# Side-chain chemistry of a nanobody against ribosomal protein L6

A site made largely of β-strands offers exposed backbone and little depth, so a binder must satisfy polar groups while finding enough nonpolar surface to cover. The site on 50S ribosomal protein L6 from *Francisella tularensis* posed this problem, with many small or polar side chains. All structures and binding effects described here were computed rather than measured.

Target sequence: NPVVIPRGVTIKFAAGNKVEVKGAKATLIKTFSTDVTFSVADNVATITPNNNSNNAVAQSGTARAILSNMVEGVSKGF

Starting nanobody: DVQLQESGGGLVQAGGSLRLSCAASGSISKFLYMGWWRQAPGKEREFVARIYSDGATDLADSVKGRFTISIDSAENTLALQMNRLKPEDTAVYYCFAVGYDTYWGQGTQVTVSS

Here is the predicted structure of the unmutated complex.
């Protein structure tokens, strides 16, 4: 399930899967498992497991949920 | 509208080295990061390496210590140096770039014989 990036929200990526999400209400920073890859297309972020291992698949689901919460929090507040 | 073109694949004996290149039609500096994925016959594609705009890198555990990813700003290319190659490194290697959109190359075949 992709994560919609609303207008006014920016996402930055750094090595080790450090992700900064900035919006009108807040800026949040979280470091995610390096077993996943974040990509962006058409204002949508997608999280892909780096391989088919059970750990990478589980980590991709966790990362998606956390990123979705971060995007909502920085745009709408908590 | 961004084109990525891989080159440098080929046949190499186990223990050997290859260097892959990925040329971009636009400036590399506009991407958040670039990288490589690979797909072996009959398998799903897997992550190999990525390099961020600040020069930092992430590599898959299976290639750490053997592969190095780099950017040549003068040539506007991404490179993957592959050393101590093993038969299990045999795959089609795809260049990948993330910016306002995500772009993929056509792939280049790497075959490692035992």
């Amino acid at each position: 399930n992709p994560v919609v990036i609303p207008r006014g929200v920016t996402i930055k990526f750094a090595a080790g899967n450090k992700v900064e999400v900035k919006g009108a209400k807040a800026t949040l920073i979280k470091t995610f498992s390096t077993d996943v890859t974040f990509s962006v297309a058409d204002n949508v972020a997608t999280i892909t497991p780096n391989n088919n291992s059970n750990n990478a698949v589980a980590q991709s689901g966790t990362a998606r949920a956390i990123l979705s919460n971060m995007v909502e929090g920085v745009s709408k507040g908590f | 509208d961004v084109q990525l073109q891989e080159s440098g694949g080929g046949l190499v004996q186990a223990g050997g080295s290859l260097r892959l290149s990925c040329a971009a039609s636009g400036s590399i500096s506009k991407f958040l990061y670039m990288g490589w994925w690979r797909q072996a016959p009959g398998k799903e594609r897997e992550f190999v390496a990525r390099i961020y705009s600040d020069g930092a890198t992430d590599l898959a555990d299976s290639v750490k210590g053997r592969f190095t990813i780099s950017i040549d700003s003068a040539e506007n290319t991404l490179a993957l140096q592959m050393n101590r190659l093993k038969p299990e490194d045999t795959a089609v290697y795809y260049c990948f770039a993330v910016g306002y959109d995500t772009y993929w190359g056509q792939g280049t075949q790497v075959t490692v014989s035992s």

Residues were numbered sequentially along each chain, without an antibody numbering scheme. Each step changed the working design, the best nanobody up to that point, and was compared with it.

## CDR1 and CDR3 along the target strands

Step 1 made Y33R/F96L/D101Y. Binder Tyr33 had rested on target Phe13 and hydrogen-bonded to the Phe38 backbone, Phe96 had grazed target Thr37 and Ser39, and Asp101 had lain against target Ala41, near Asp42. The variant ranked far lower. It could not be placed reliably on the target, so the cause remained unresolved.

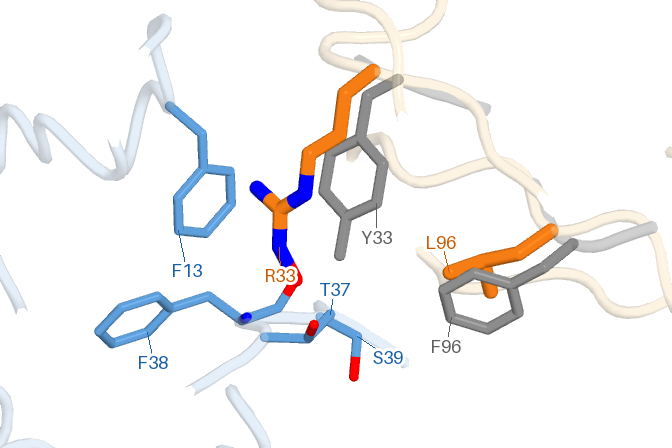
Y33R and F96L are shown with old side chains in gray, new ones in orange, and target Phe13, Thr37, Phe38 and Ser39 in blue. Only one of the repeated predictions is pictured each time, with dashes for its possible hydrogen bonds; some don't hold up in repeat predictions, and the text doesn't count them.

Step 2 introduced A56G/D101N/T102E. Binder Ala56 had brushed target Ala15, Asp101 had faced the like charge of target Asp42, and Thr102 had hydrogen-bonded to the target's Val40 backbone. The result was expected to be a much stronger binder and became the working design. Asn101 kept the Ala41 contact and bonded to target Asp42, Glu102 bonded to target Ser39, and Gly56 stayed peripheral. Relief of charge repulsion was a plausible reason, although no change was isolated.

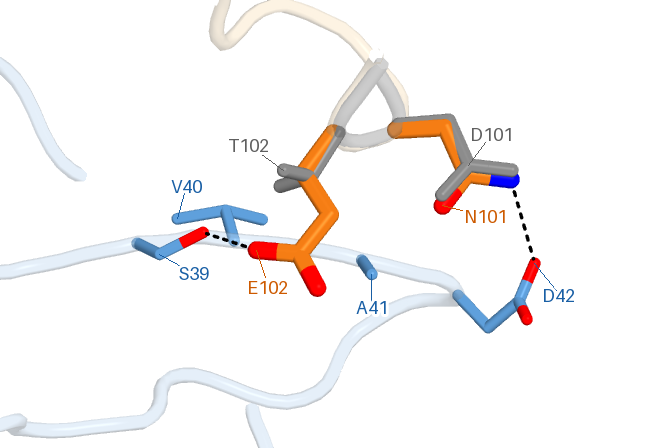
D101N and T102E are shown beside target Ser39, Val40, Ala41 and Asp42.

## The surface around target Phe13 and its flanks

In step 3, Y52I/D58F/V98S replaced binder Tyr52, which had covered target Phe13, Ala14 and Ala15 and bonded to the Ala14 backbone. Binder Asp58 had met target Ala15 and the Gly16 backbone, and Val98 had contacted target Ser39 and Val40. This combination ranked much lower, with no dependable binding geometry. Lost hydrogen bonds and poorer packing may both have contributed.

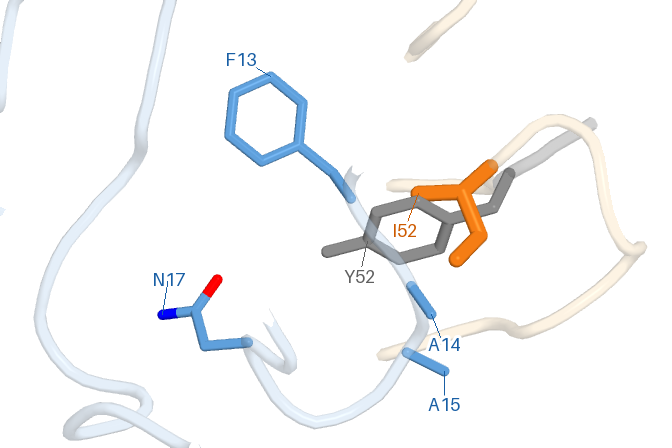
Y52I is overlaid on the earlier pose near target Phe13, Ala14, Ala15 and Asn17.

Step 4, Y33A/G99L, exchanged the binder ring that met target Phe13 and Phe38 and a glycine that skimmed target Val40. A far weaker binder was expected, and its placement was uncertain. Alanine could have left a gap, or leucine could have crowded CDR3.

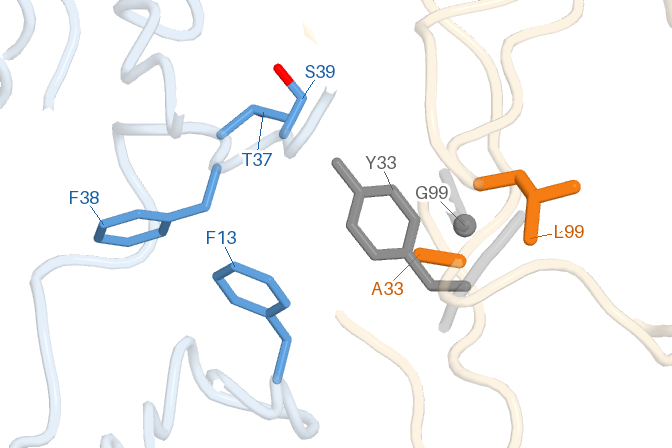
Y33A and G99L appear with target Phe13, Thr37, Phe38 and Ser39.

Step 5 applied Y52W/F96T to the binder tyrosine spanning target Phe13 to Ala15 and the phenylalanine bordering target Thr37 and Ser39. The pair ranked far lower. No reliable complex emerged, so contacts could not separate the effects of enlarging one ring and removing the other.

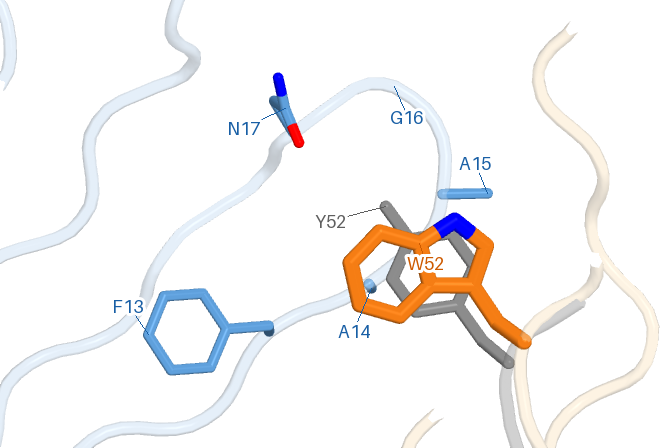
Y52W is shown against target residues Phe13 through Asn17.

Step 6 tested Y33M/N101H, where binder Tyr33 had engaged target Phe13 and Phe38, and Asn101 had engaged target Ala41 and Asp42. The variant ranked lower. His101 still bonded to target Asp42 but no longer packed against Ala41, Met33 only grazed target Thr37 and Phe38, and binder Tyr52 lost its backbone bond. Methionine probably could not replace the tyrosine's ring and hydroxyl, though histidine may have shared the cost.

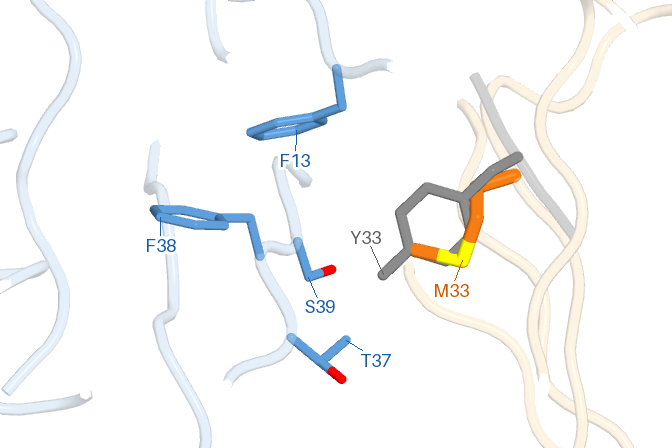
Y33M appears beside target Phe13, Thr37, Phe38 and Ser39.

In step 7, D58G/Y100D altered binder Asp58, in contact with target Ala15 and Gly16, and Tyr100, loosely adjacent to target Val40 through Asn43. Binding was expected to be much weaker. The model gave no settled pose; a new negative charge near target Asp42 and a more flexible CDR2 were possible causes.

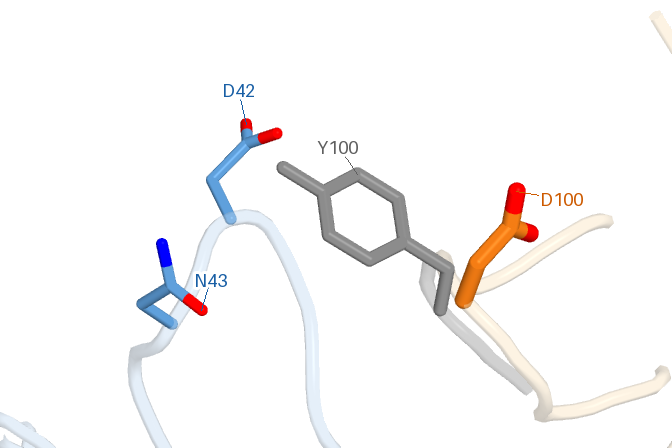
Y100D is superimposed on the earlier pose beside target Asp42 and Asn43.

Step 8 made K30E/Y52W. Binder Lys30 had no persistent target contact, whereas Tyr52 had lain across target Phe13 to Ala15. The design ranked far lower. Trp52 covered the same residues without the Ala14 hydrogen bond, while binder Leu32 and Tyr33 lost their packing on target Phe13, and Asp58 on target Ala15. The larger ring may have displaced these particular neighbors, but an effect of the charge reversal was not excluded.

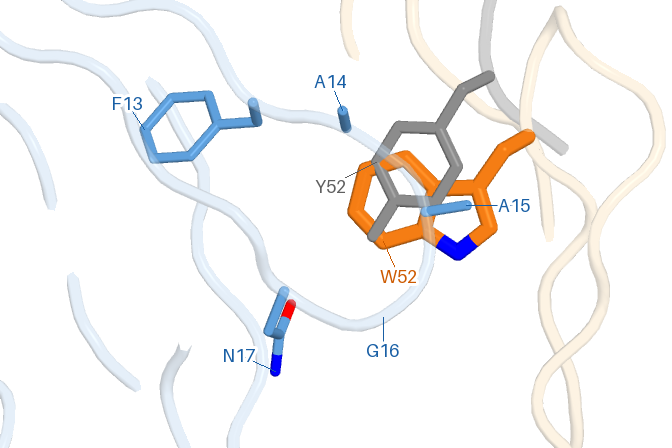
Y52W is drawn with target Phe13, Ala14, Ala15, Gly16 and Asn17.

Step 9, L32Y/G56W, replaced binder Leu32, which had leaned on target Phe13, and Gly56, at the fringe of target Ala15. This variant was expected to be a far weaker binder. It lacked a well-defined pose, perhaps because one or both rings were too bulky.

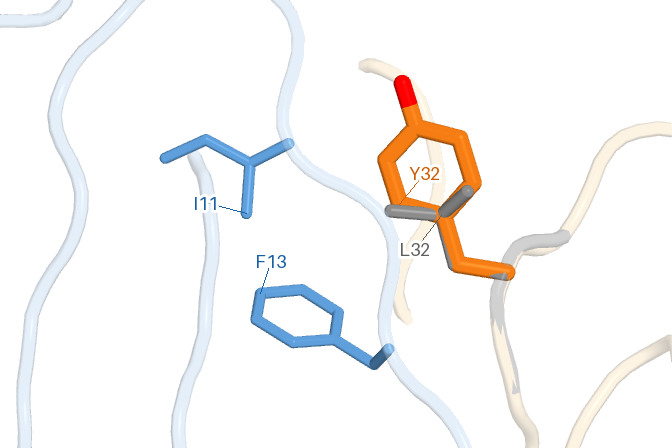
L32Y is laid onto the earlier pose near target Ile11 and Phe13.

## CDR2 position 52 and the CDR3 loop

Step 10 introduced Y52S/V98I/Y100R. Binder Tyr52 had covered target Phe13 to Ala15, Val98 had met target Ser39 and Val40, and Tyr100 had made only glancing contacts. The variant ranked much lower. Ser52 reached only target Ala14, whereas Ile98 kept the valine's partners and Arg100 stayed marginal, suggesting lost aromatic coverage as one cause.

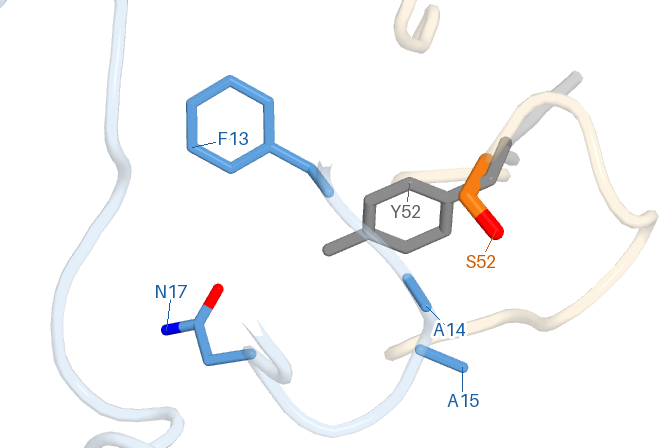
Y52S is shown near target Phe13, Ala14, Ala15 and Asn17.

In step 11, Y52M/E102D replaced binder side chains that had hydrogen-bonded to target Ala14 and Ser39, respectively. Much weaker binding was expected. Met52 preserved the packing but not the bond, while Asp102 still bonded to target Ser39. Binder Tyr100 gained a backbone bond to target Asp42, but CDR3 lost packing on target Val40 and Ala41, so either loop could have been responsible.

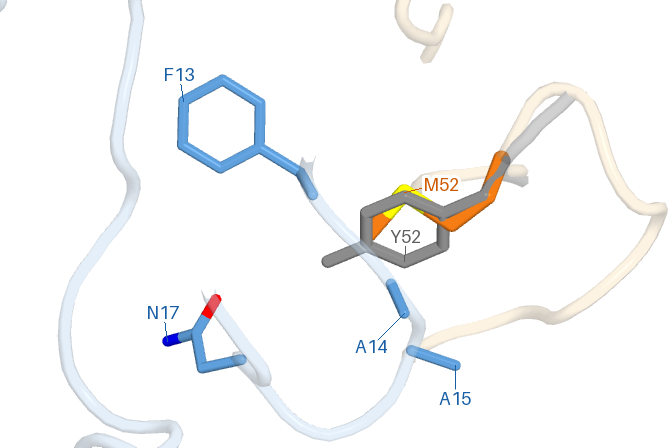
Y52M appears with target Phe13, Ala14, Ala15 and Asn17.

Step 12, Y52F/G99D/E102T, changed the same two residues along with the binder glycine beside target Val40. It ranked far lower. Phe52 retained the packing without the hydroxyl's bond, and Thr102 bonded to the target's Val40 backbone, but binder Val98 and Asn101 lost their packing on target Ser39 and Ala41. The missing hydroxyl or a CDR3 distorted by aspartate could have explained the decline.

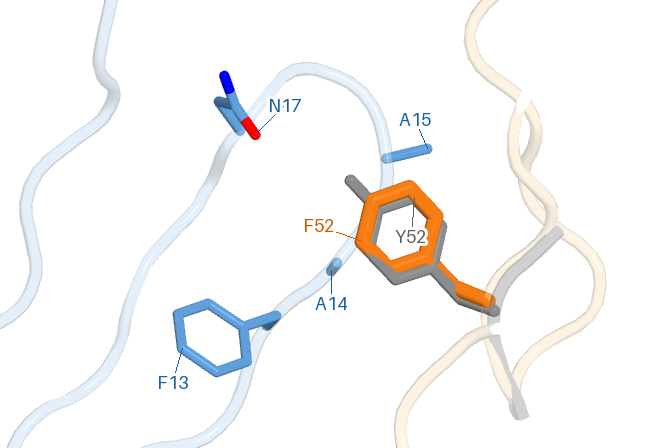
Y52F is drawn beside target Phe13, Ala14, Ala15 and Asn17.

## CDR1 and CDR2 beside target Phe13 to Asn17

Step 13 made L32D/Y100N. Binder Leu32 had rested on target Phe13, and Tyr100 had skirted target Val40 through Asn43. The variant ranked higher and became the working design. Asp32 kept the Phe13 contact and added a hydrogen bond to its backbone, while Asn100 merely brushed target Val40. Binder Tyr52 moved its bond to target Asn17, Asp58 shifted to target Thr34, and Val98 traded target Val40 for Phe13. A short polar side chain satisfying exposed backbone may have helped, though both changes came together.

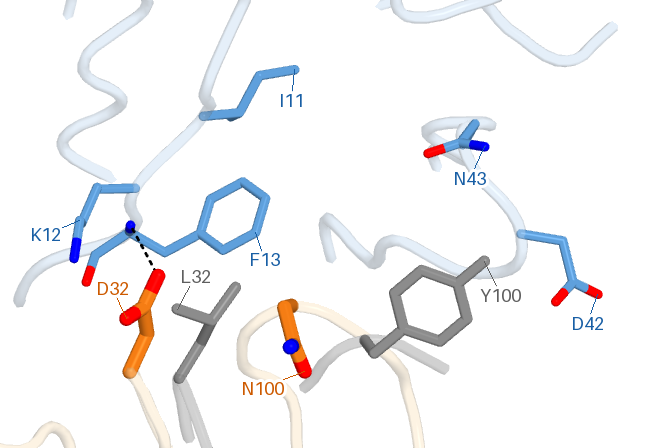
L32D and Y100N are shown with target Ile11, Lys12, Phe13, Asp42 and Asn43.

Step 14 tested Y52W/N100Y/E102T. Binder Tyr52 had covered target Phe13 to Ala15 and bonded to Asn17, Asn100 had grazed target Val40, and Glu102 by then engaged target Ser39, Val40 and Ala41. The ranking was essentially unchanged, and the working design was retained. Trp52 packed across the tyrosine's partners, Tyr100 remained marginal, and Thr102 bonded to the target's Val40 backbone. New CDR2 bonds to the backbone of target Ala15 and Thr34 may have offset those lost to Asn17. Tolerance of tryptophan thus seemed to depend on the surrounding sequence.

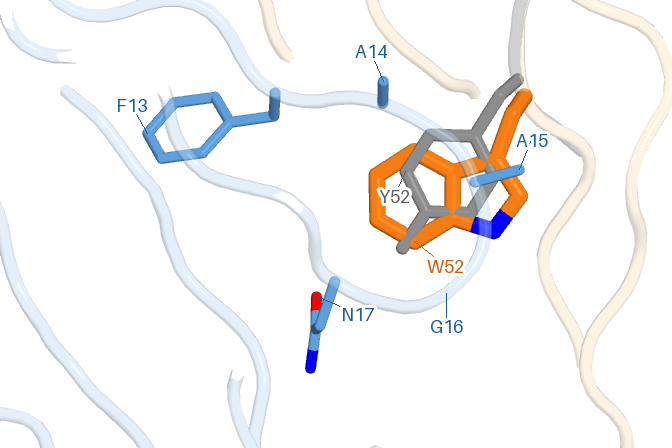
Y52W appears alongside target residues Phe13 through Asn17.

In step 15, R50D/Y52H/N101F replaced binder Arg50, which had hydrogen-bonded to target Asn17, Thr37 and the Val36 backbone. Binder Tyr52 had shared target Asn17, and Asn101 had touched target Ala41. The result ranked far lower and could not be positioned with confidence. A short acid was unlikely to reproduce the arginine's network, although the other changes may also have mattered.

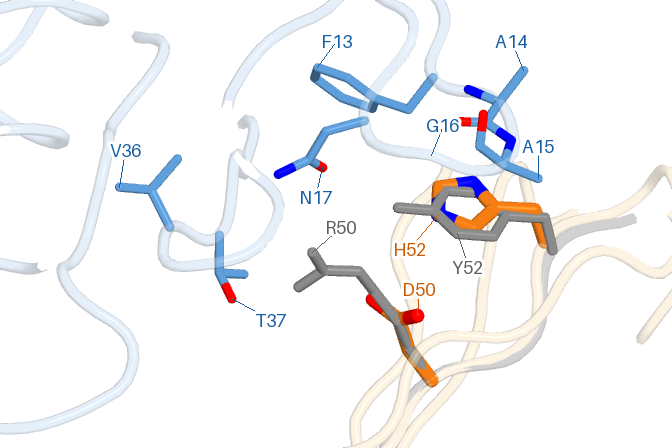
R50D and Y52H are overlaid on the earlier pose with target Phe13 through Asn17, Val36 and Thr37.

Step 16 introduced D32S/Y52H/E102M at binder residues that had bonded to target Phe13, Asn17, and Ser39 and Val40, respectively. It was expected to give a weaker binder. Ser32 made no lasting contact, Met102 kept only the backbone pairing with target Val40, and binder Val98 left target Phe13. His52 kept the packing and bonded to the backbone of target Phe13 and Ala15, apparently without making up for those losses.

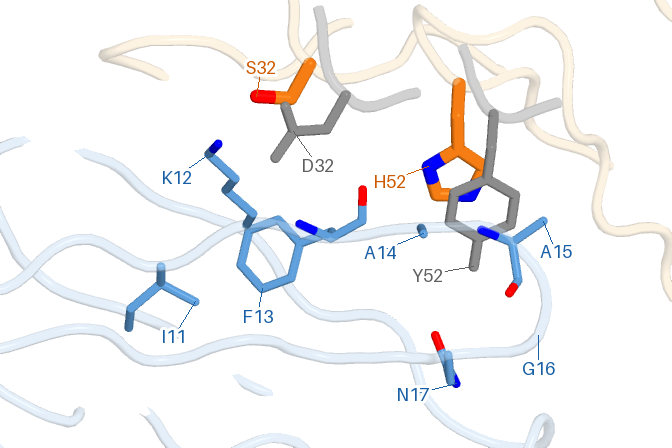
Y52H and D32S are shown along target residues Ile11 through Asn17.

## Backbone contacts at target Thr34 and Val40

Step 17 made D58H/E102T. Binder Asp58 had lain against target Thr34, and Glu102 had contacted target Ser39 through Ala41. The variant was expected to be a stronger binder and was carried forward. His58 added a bond to the target's Thr34 backbone, while Thr102 packed against target Ser39 and added a side-chain bond to the Val40 backbone. Binder Arg50, Asp54 and Phe96 gained contacts with target Thr34, Ala15 and Thr37, respectively, as Asn101 left target Ala41. Fuller hydrogen bonding to the backbone probably contributed.

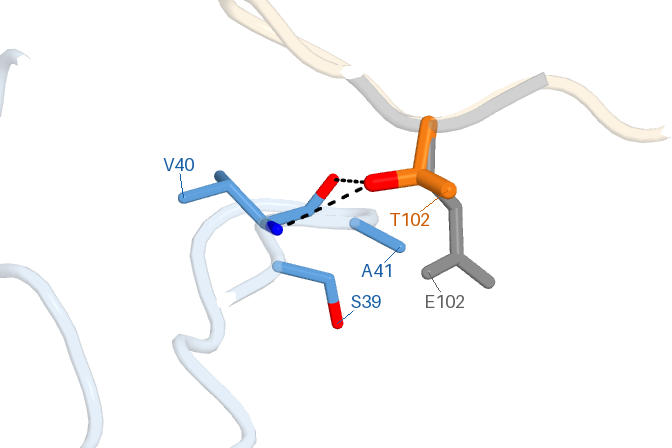
E102T is drawn with target Ser39, Val40 and Ala41.

Step 18, H58D/G99D, replaced the binder histidine bonded to target Thr34 and the glycine next to target Val40. This pair ranked much lower. Asp58 only skimmed target Gly16, Asn17 and Thr34, Asp99 gained nothing, and binder Asp54 and Phe96 lost their recent contacts. Both the missing Thr34 bond and strain in CDR3 were plausible causes.

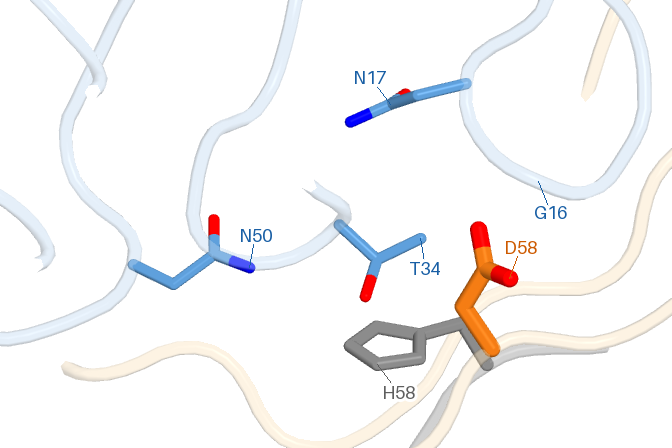
H58D appears near target Gly16, Asn17, Thr34 and Asn50.

## The whole interface

The best design came from step 17 and ranked far higher than the start. It carried L32D/A56G/D58H/Y100N/D101N, with position 102 restored to threonine.

Final nanobody: DVQLQESGGGLVQAGGSLRLSCAASGSISKFDYMGWWRQAPGKEREFVARIYSDGGTHLADSVKGRFTISIDSAENTLALQMNRLKPEDTAVYYCFAVGNNTYWGQGTQVTVSS

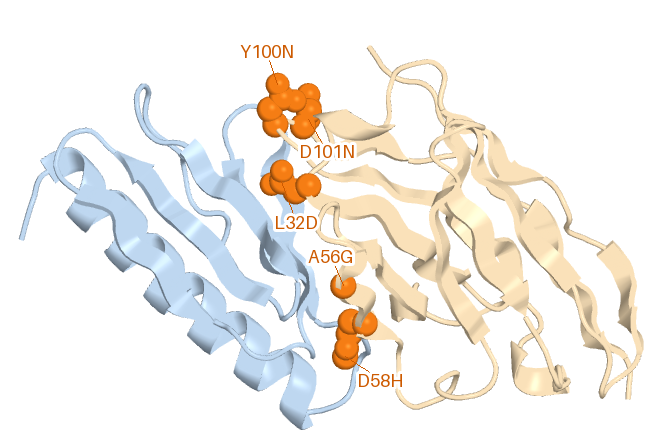
The final complex is shown with the target in pale blue, the binder in pale orange, and side chains differing from the start as orange spheres.

The predictions favored a binder that surrounded target Phe13 while hydrogen-bonding to exposed backbone. Binder Tyr33 and Tyr52 each supplied a ring and a hydroxyl, Asp32 a short hydrogen-bond acceptor, and Val98 compact nonpolar packing. The long donor side chain of binder Arg50 linked target Asn17, Thr34, Val36 and Thr37, while binder Asp54, His58 and Thr102 bonded to the backbone of target Ala15, Thr34 and Val40. Framework Trp37 and Phe47, never varied, contributed aromatic contacts around target Asn50. At binder position 101, neutral asparagine appeared preferable to an acid near target Asp42.

The predictions disfavored variants that removed the binder rings at 33, 52 or 96, replaced Arg50 or Gly99, put an acid at 100, or added bulk at 32 and 56. Because every step combined changes, these preferences remained inferences about the individual positions.